# Substitutions in a minibinder against a Sphingomonadaceae polyketide cyclase

Target polyketide cyclase: MTDLPLHFEATTIIDGSAESVFAVADEPDLLTRHMSEPSLMMGGGSMQCKLDGLAGKAVGSVIRLTGKGFGFAIALDEIIEERAPPLRKVWATIGTPQLVVIRDYRMGFEIAEVVMGCQLRVWIDYALPRSGVRHGLGRLLAPTFARWCVENMLHEVQSQHEGSAH

Starting 63-residue minibinder: SFSDFSKDEIKLFFKSIYKALIGSGAPELAEEFAEKYEEVKDKPEKFDEVYDEMQEIFLELLQ

This is the structural model for those sequences.
């Protein structure tokens, strides 16, 4: 049993239906678009995404992430744990992920219709590496990395949804 | 506290930060942290203090 004691979440309002917001948020490469270029949050490196036959759009679909950061190789699989269109999706790392500033995580979003459109909530539960250099890097950077992941997803959904409304 | 970090672990920590900063286009900051490594490489008991200084710098950078 993996304990994920750390948490970050954020919300935004998007002018659209739950269905239209879910369709944008459901794209499995949404987060990795910001991870394909070198940045400090990527430890001076980048990551790429590979989908299975379910394309990240069914429970049990596996998404493989590979790349580099901080001079280390990054390799992990995510699995879709929950998917309830148009309202909710949850995914988590499986196996023994090879990450740097965090050890493993569960992440997801929830959509609620409100008077002004939809409230989109994105969240992450995560843990730090237990020891060694990665623990030192994690204590330094993991909270900011978690915020960066959540906020980029919120902003990307909002941006793409606005572009689609034309 | 990092009192149980070996000298090799401290060296790898600074090397990893250096590579991240170079890869991110921040070579002047990378050299600043290389100088902080020189302060601790033969005095590992100072690492907690230097780590706290680095953490303060990163908080300002990543606002």
């Amino acid at each position: 049993m993996t304990d994920l004691p750390l948490h970050f979440e954020a919300t935004t309002i998007i002018d659209g239906s739950a269905e239209s917001v879910f369709a944008v948020a459901d794209e499995p490469d949404l987060l990795t678009r910001h991870m394909s270029e070198p940045s400090l949050m990527m430890g001076g490196g980048s990551m790429q995404c590979k989908l299975d036959g379910l394309a990240g759009k069914a429970v049990g679909s596996v998404i493989r992430l590979t790349g580099k950061g901080f001079g280390f190789a990054i390799a992990l699989d995510e699995i879709i744990e929950e998917r309830a269109p148009p309202l909710r999706k949850v995914w988590a790392t499986i196996g023994t992920p090879q990450l740097v500033v965090i050890r493993d995580y569960r992440m997801g979003f929830e959509i609620a219709e409100v008077v002004m459109g939809c409230q989109l909530r994105v969240w992450i539960d995560y843990a730090l590496p237990r020891s060694g250099v990665r623990h030192g890097l994690g204590r330094l950077l993991a909270p900011t990395f978690a915020r960066w992941c959540v906020e980029n997803m919120l902003h990307e959904v909002q941006s793409q949804h606005e572009g689609s409304a034309h | 506290s990092f009192s149980d970090f070996s000298k090799d672990e401290i060296k790898l920590f600074f090397k990893s930060i250096y590579k991240a900063l170079i890869g991110s286009g921040a070579p002047e900051l990378a050299e600043e942290f290389a100088e902080k490594y020189e302060e601790v490489k033969d005095k590992p008991e100072k690492f907690d203090e230097v780590y706290d200084e680095m953490q303060e710098i990163f908080l300002e950078l990543l606002q």

The site centred on a largely hydrophobic helical stretch of the target, including Val133, Gly136, Leu137, Leu140 and Leu141, with loop residue Phe70 nearby. The binder engaged it through its N-terminal loop and helices 1 and 3. All structures and effects described here were predicted by a model, and none was checked by experiment. Each mutant was made from and compared with the parent sequence, the best design at that point, and only an improved mutant was carried forward.

## 1. F2L/F13H

F2L/F13H was predicted to be deleterious. In the parent sequence, loop residue Phe2 lay against target Gly136 and Arg139, while Phe13 in helix 1 covered target Val133, Gly136 and Leu137. The mutant could not be placed reliably, and either substitution may have been responsible.

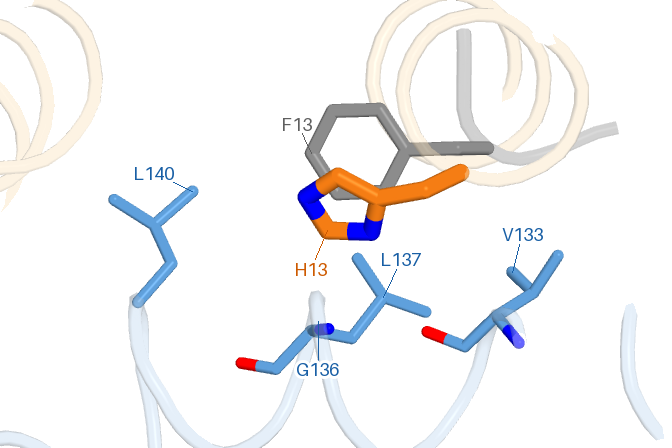
F13H near target Val133, Gly136, Leu137 and Leu140, with the old side chain gray, the new one orange and target residues blue. Here and below, any dashes link polar atoms that lie close in one sampled model; the text counts only contacts that most of the models share.

## 2. G23D/Q55D

G23D/Q55D was predicted to be neutral and was not retained. Binder position 23, in helix 1, only grazed the target before and after, and Asp55 in helix 3 kept the glutamine's contact with target Leu140. Binder Lys19 gained a contact with target Gly71, without net benefit.

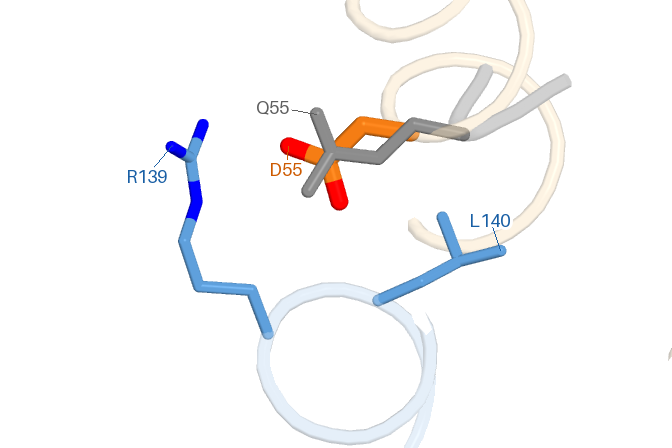
Q55D beside target Arg139 and Leu140.

## 3. F13H

F13H alone gave a poorer predicted binder, with no dependable binding geometry. Histidine is smaller and more polar than phenylalanine, and probably matched the nonpolar surface of target Val133, Gly136 and Leu137 less well.

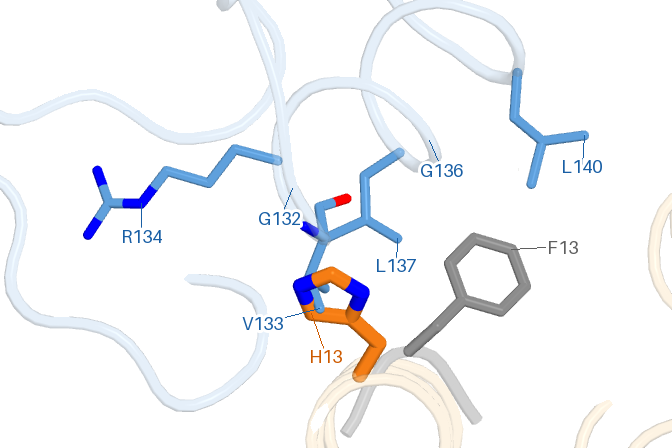
F13H overlaid on the parent pose, near target Val133, Gly136 and Leu137.

## 4. F5I

The loop substitution F5I was predicted to be deleterious. Binder Phe5 had rested on target Gly132 and Val133, whereas the mutant's placement was uncertain. Isoleucine is also hydrophobic, which suggested that the ring's reach or flat shape mattered.

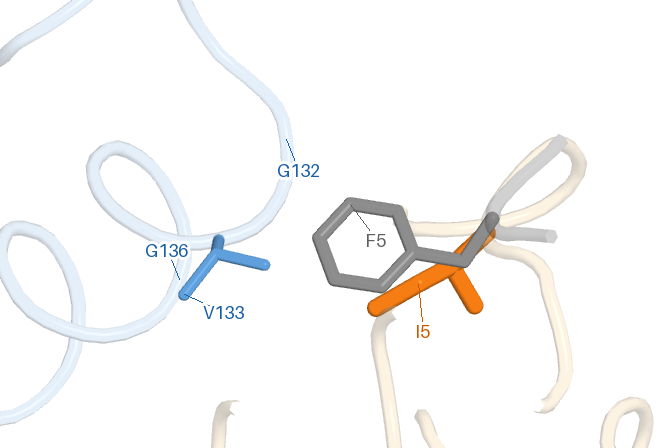
F5I beside target Gly132, Val133 and Gly136.

## 5. M54W

The M54W mutant was a poorer predicted binder. Met54, in binder helix 3, had only brushed target Leu140, and no reliable complex emerged with tryptophan. The bulky indole may have crowded the interface or the binder's own core.

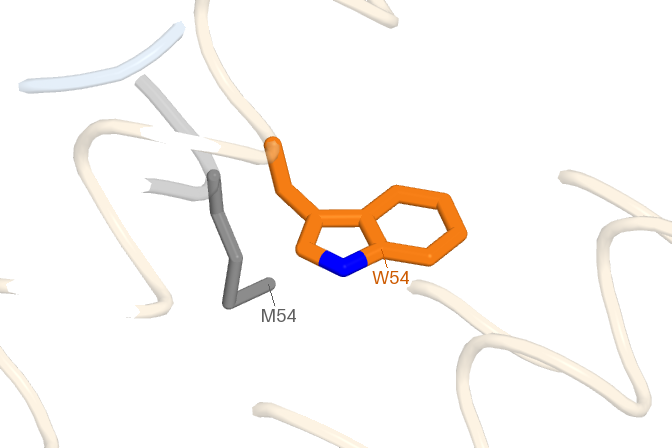
M54W, with no target residue close enough to be drawn.

## 6. A20E/M54F

Together, A20E/M54F were predicted to be deleterious. Ala20 in binder helix 1 had sat against target Gly43 and Phe70, and Met54 near target Leu140; the new contacts could not be assigned. A charge beside target Phe70 or a rigid ring at binder position 54 could each have been costly.

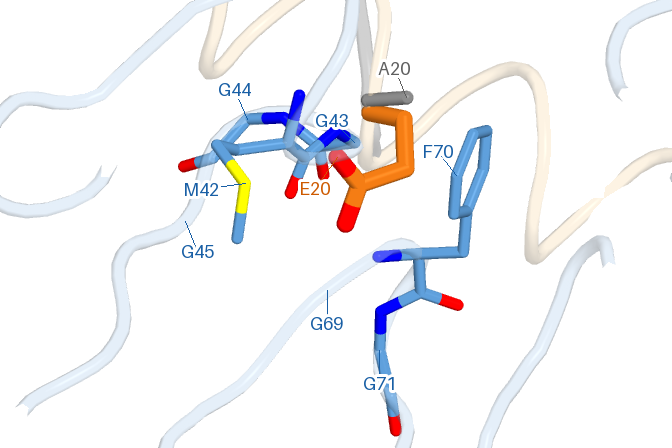
A20E overlaid on the parent pose, near target Met42, Gly43 and Phe70.

## 7. F2D

F2D yielded a poorer predicted binder, whose orientation on the target was uncertain. Although aspartate could in principle pair with target Arg139, it probably could not replace the broad surface that binder Phe2 had laid over that residue and Gly136.

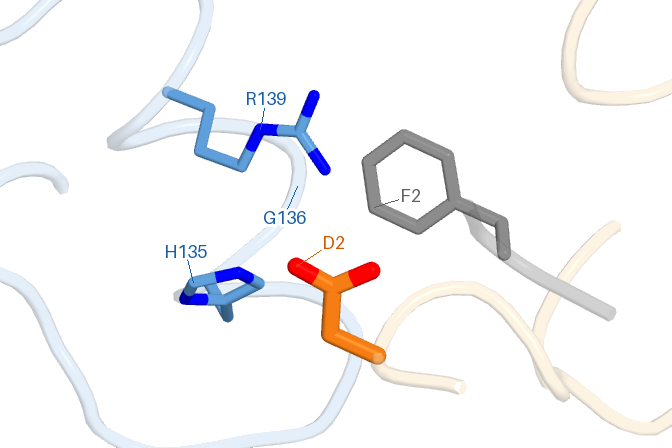
F2D overlaid on the parent pose, near target His135, Gly136 and Arg139.

## 8. A20S/Q63R

A20S/Q63R was predicted to be deleterious, and its modelled complex was unreliable. Serine added polarity where binder Ala20 had met target Phe70, while arginine replaced the terminal Gln63, which had lightly touched target Arg147. Either a buried hydroxyl or charge repulsion might explain the loss.

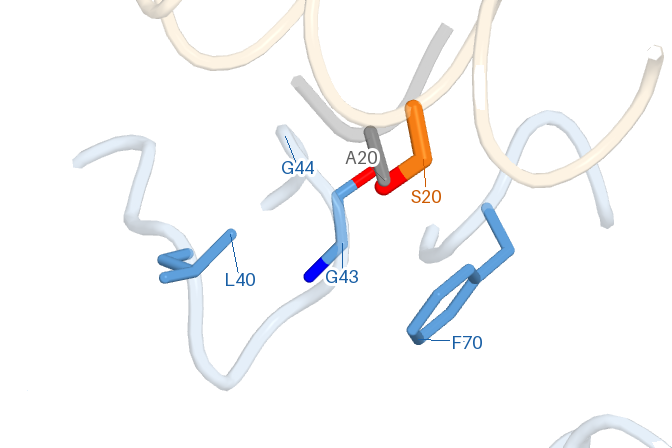
A20S near target Leu40, Gly43, Gly44 and Phe70.

## 9. S16K

With S16K, the design became a poorer predicted binder. Ser16, in binder helix 1, had made marginal contact with target Phe70, Phe72 and Leu137. The mutant had no well-defined placement, possibly because a long, charged side chain fitted badly among these nonpolar groups.

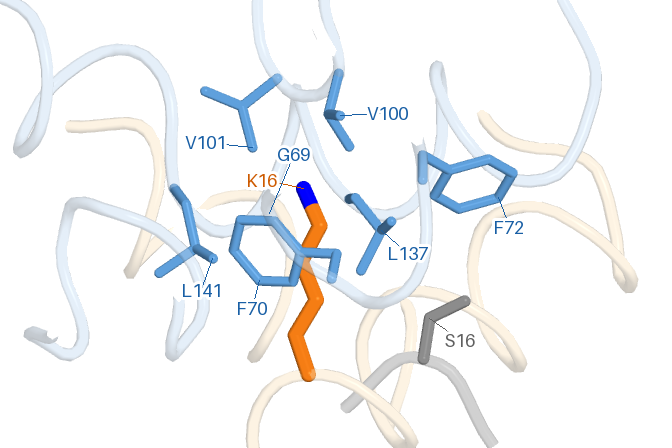
S16K overlaid on the parent pose, near target Phe70, Phe72 and Leu137.

## 10. I17P

I17P was predicted to be deleterious. Binder Ile17 had packed against target Leu137 and Leu140, and no trustworthy arrangement was found for the mutant. Proline lacks a backbone amide hydrogen, so it probably distorted helix 1 as well as removing hydrophobic surface.

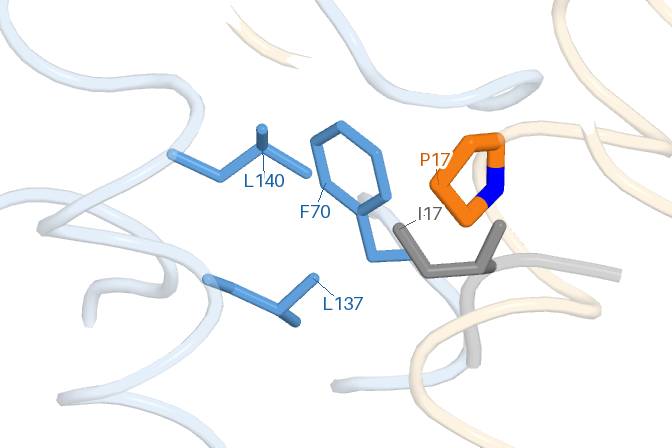
I17P near target Phe70, Leu137 and Leu140.

## 11. S16V

The S16V mutant was a poorer predicted binder, and its contacts remained unresolved. A nonpolar side chain might have suited target Phe70, Phe72 and Leu137, but the losses with both valine and lysine suggested limited room at binder position 16.

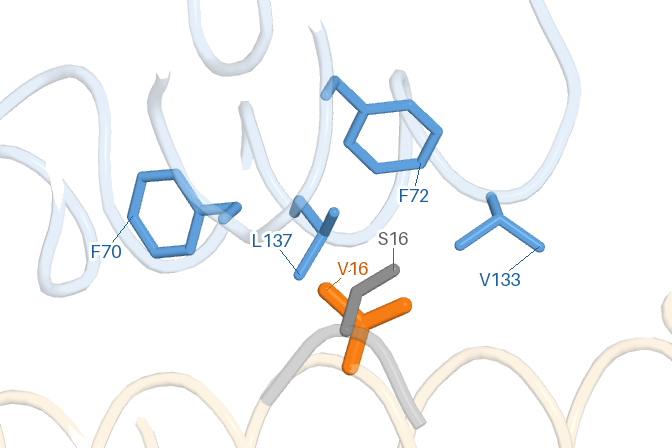
S16V near target Phe70, Phe72, Val133 and Leu137.

## 12. F13Q/G23L

The pair F13Q/G23L was predicted to be deleterious and gave no convincing complex. It exchanged the ring covering target Val133, Gly136 and Leu137 for a polar amide, and added bulk at peripheral binder position 23. The result agreed with F13H, although Leu23 may have contributed.

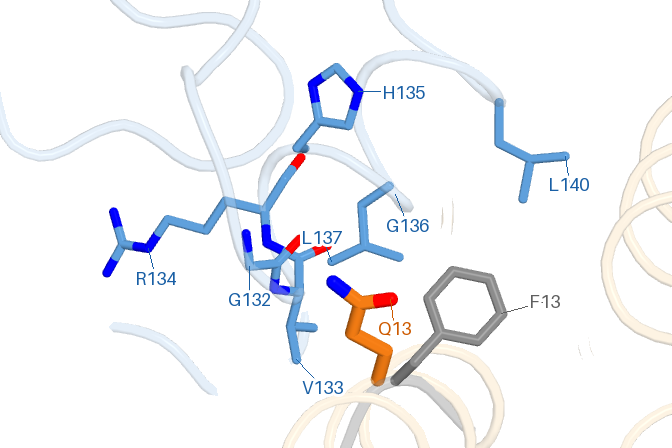
F13Q overlaid on the parent pose, near target Val133, Gly136 and Leu137.

## 13. S24M

S24M was predicted to be strongly beneficial, and this mutant became the parent sequence. Ser24, in binder helix 1, had hydrogen-bonded to the backbone of target Ser39 and Leu40 and leaned on Leu40. Met24 instead contacted target Phe70 and Thr144, while binder Tyr51 lost its packing against target Leu140. The change of partners suggested that the binder had shifted, with the long, flexible, nonpolar side chain anchoring it better than the hydrogen bonds had.

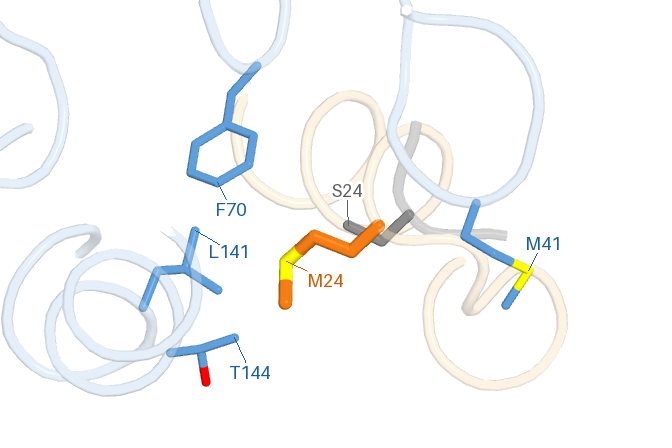
S24M near target Met41, Phe70, Leu141 and Thr144, with the old binder overlaid on the new pose.

## 14. I17L

I17L gave a better predicted binder and joined S24M in the parent sequence. Both isoleucine and leucine contacted target Leu137, Leu140 and Leu141 in this background, so the contacts did not explain the gain. Leucine's different branching or greater helix propensity may have helped.

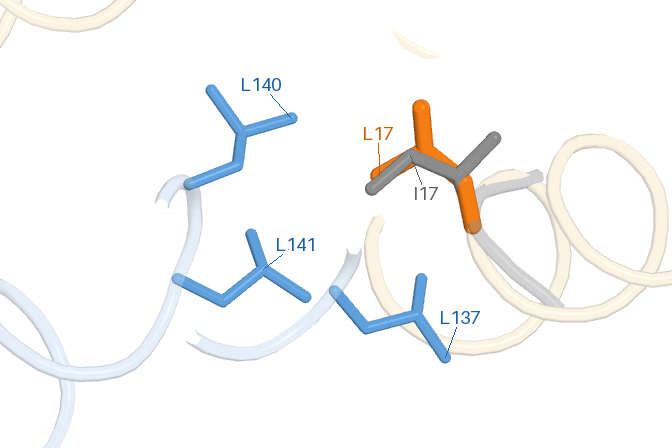
I17L beside target Leu137, Leu140 and Leu141.

## 15. A20G/F33Y

A20G/F33Y was predicted to be deleterious. Without its methyl group, binder position 20 only skimmed target Gly43 and Phe70, and binder Ser16 lost its packing against target Leu137. Position 33, in binder helix 2, stayed in marginal contact with target Leu140. Glycine, which also destabilizes helices, was the likelier cause, but was not tested alone.

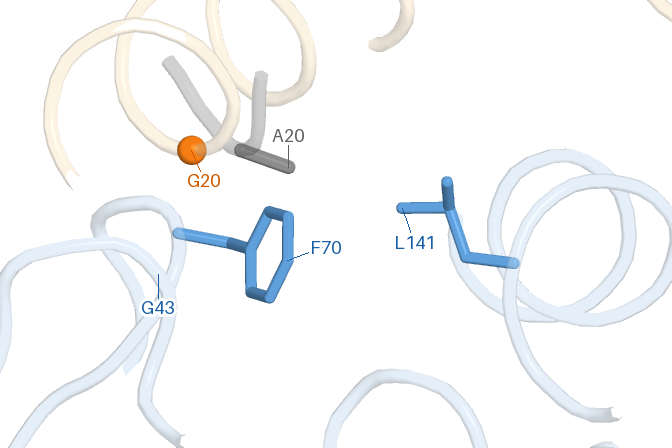
A20G near target Gly43, Phe70 and Leu141.

## 16. Q55F

Q55F produced a poorer predicted binder. Binder Phe55 contacted target Leu140 as glutamine had, and binder Lys19 gained a contact with target Gly71, leaving the loss unexplained. Alongside the neutral mutant containing Asp55, this suggested that the position did not need a hydrophobic residue.

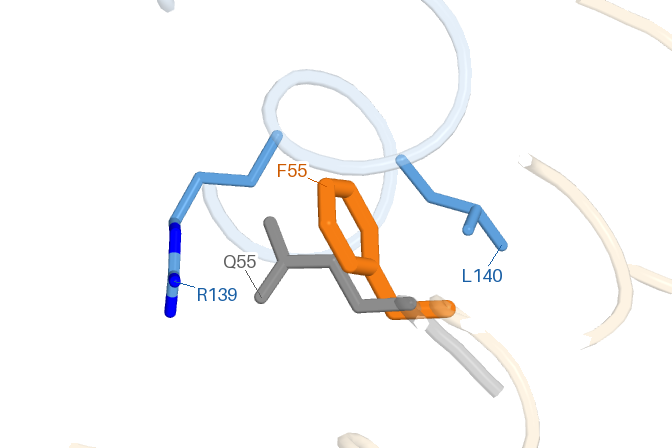
Q55F beside target Arg139 and Leu140.

## 17. L12E/A20L

L12E/A20L was predicted to be neutral, leaving the parent sequence unchanged. Binder Leu20 reached beyond target Phe70 to Phe72, Val100, Leu137 and Leu141. Glu12 in helix 1 kept the leucine's contact with target Val133, while binder Leu62 lost its packing against target Thr144. That loss, or placing a charge against valine, may have offset the added packing.

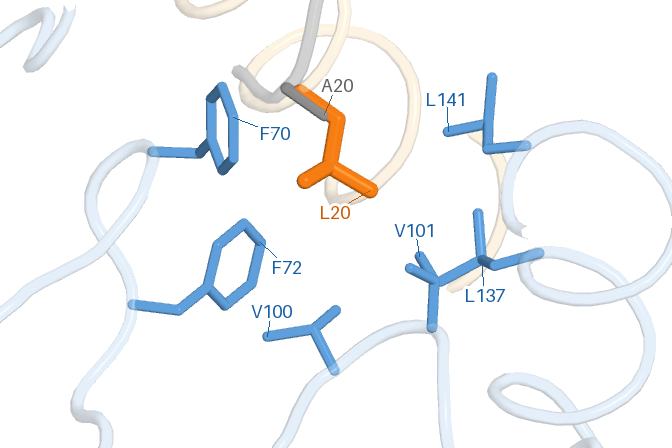
A20L among target Phe70, Phe72, Val100, Val101, Leu137 and Leu141.

## 18. A20F/F58M

A20F/F58M was predicted to be beneficial, and both substitutions were kept. Where binder Ala20 had met only target Phe70, Phe20 also reached Val101, Leu141 and Phe145. Met58 in helix 3 retained target Leu140 but gave up Leu141 and Thr144.

Elsewhere, binder Lys19 gained packing and a hydrogen bond with the backbone of target Gly71, and binder Tyr51 regained target Leu140. Binder Leu17 and Gln55 lost their packing against target Leu137 and Leu140, respectively. Filling the hydrophobic pocket with Phe20 plausibly drove the gain, but neither substitution was isolated.

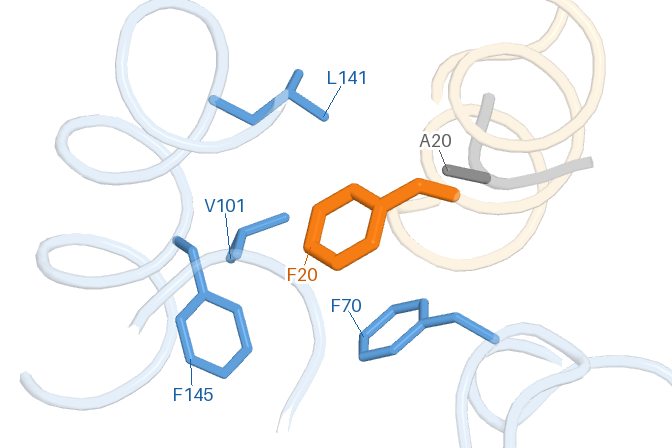
A20F among target Phe70, Val101, Leu141 and Phe145.

## The resulting design and the target's preferences

The best design carried I17L/A20F/S24M/F58M. It was a far better predicted binder than the starting sequence, and its interface was modelled with confidence.

Final sequence: SFSDFSKDEIKLFFKSLYKFLIGMGAPELAEEFAEKYEEVKDKPEKFDEVYDEMQEIMLELLQ

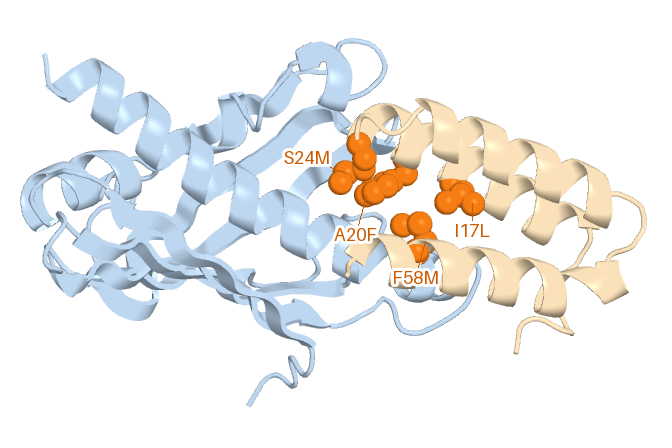
The final complex, with the target pale blue, the binder pale orange and side chains that differ from the start as orange spheres.

The predictions favored a broad hydrophobic binder face. Phenylalanines at positions 2, 5 and 13 covered the target from Gly132 to Arg139, while leucine at 17 met target Leu140 and Leu141. Methionine at 24, finally against target Phe70 and Trp148, gave the largest gain. Phenylalanine at 20, in the pocket beside target Phe70 and Phe145, was favored in combination with methionine at 58. Binder Lys19, Tyr51 and Leu62 added packing and hydrogen bonds, but were never varied.

The predictions disfavored replacing the binder's rings at 2, 5 and 13, enlarging Ser16, and placing proline at 17 or aromatic residues at 54 or 55. Glycine, serine and glutamate at 20 also appeared unfavorable, although each was tested only alongside a second substitution.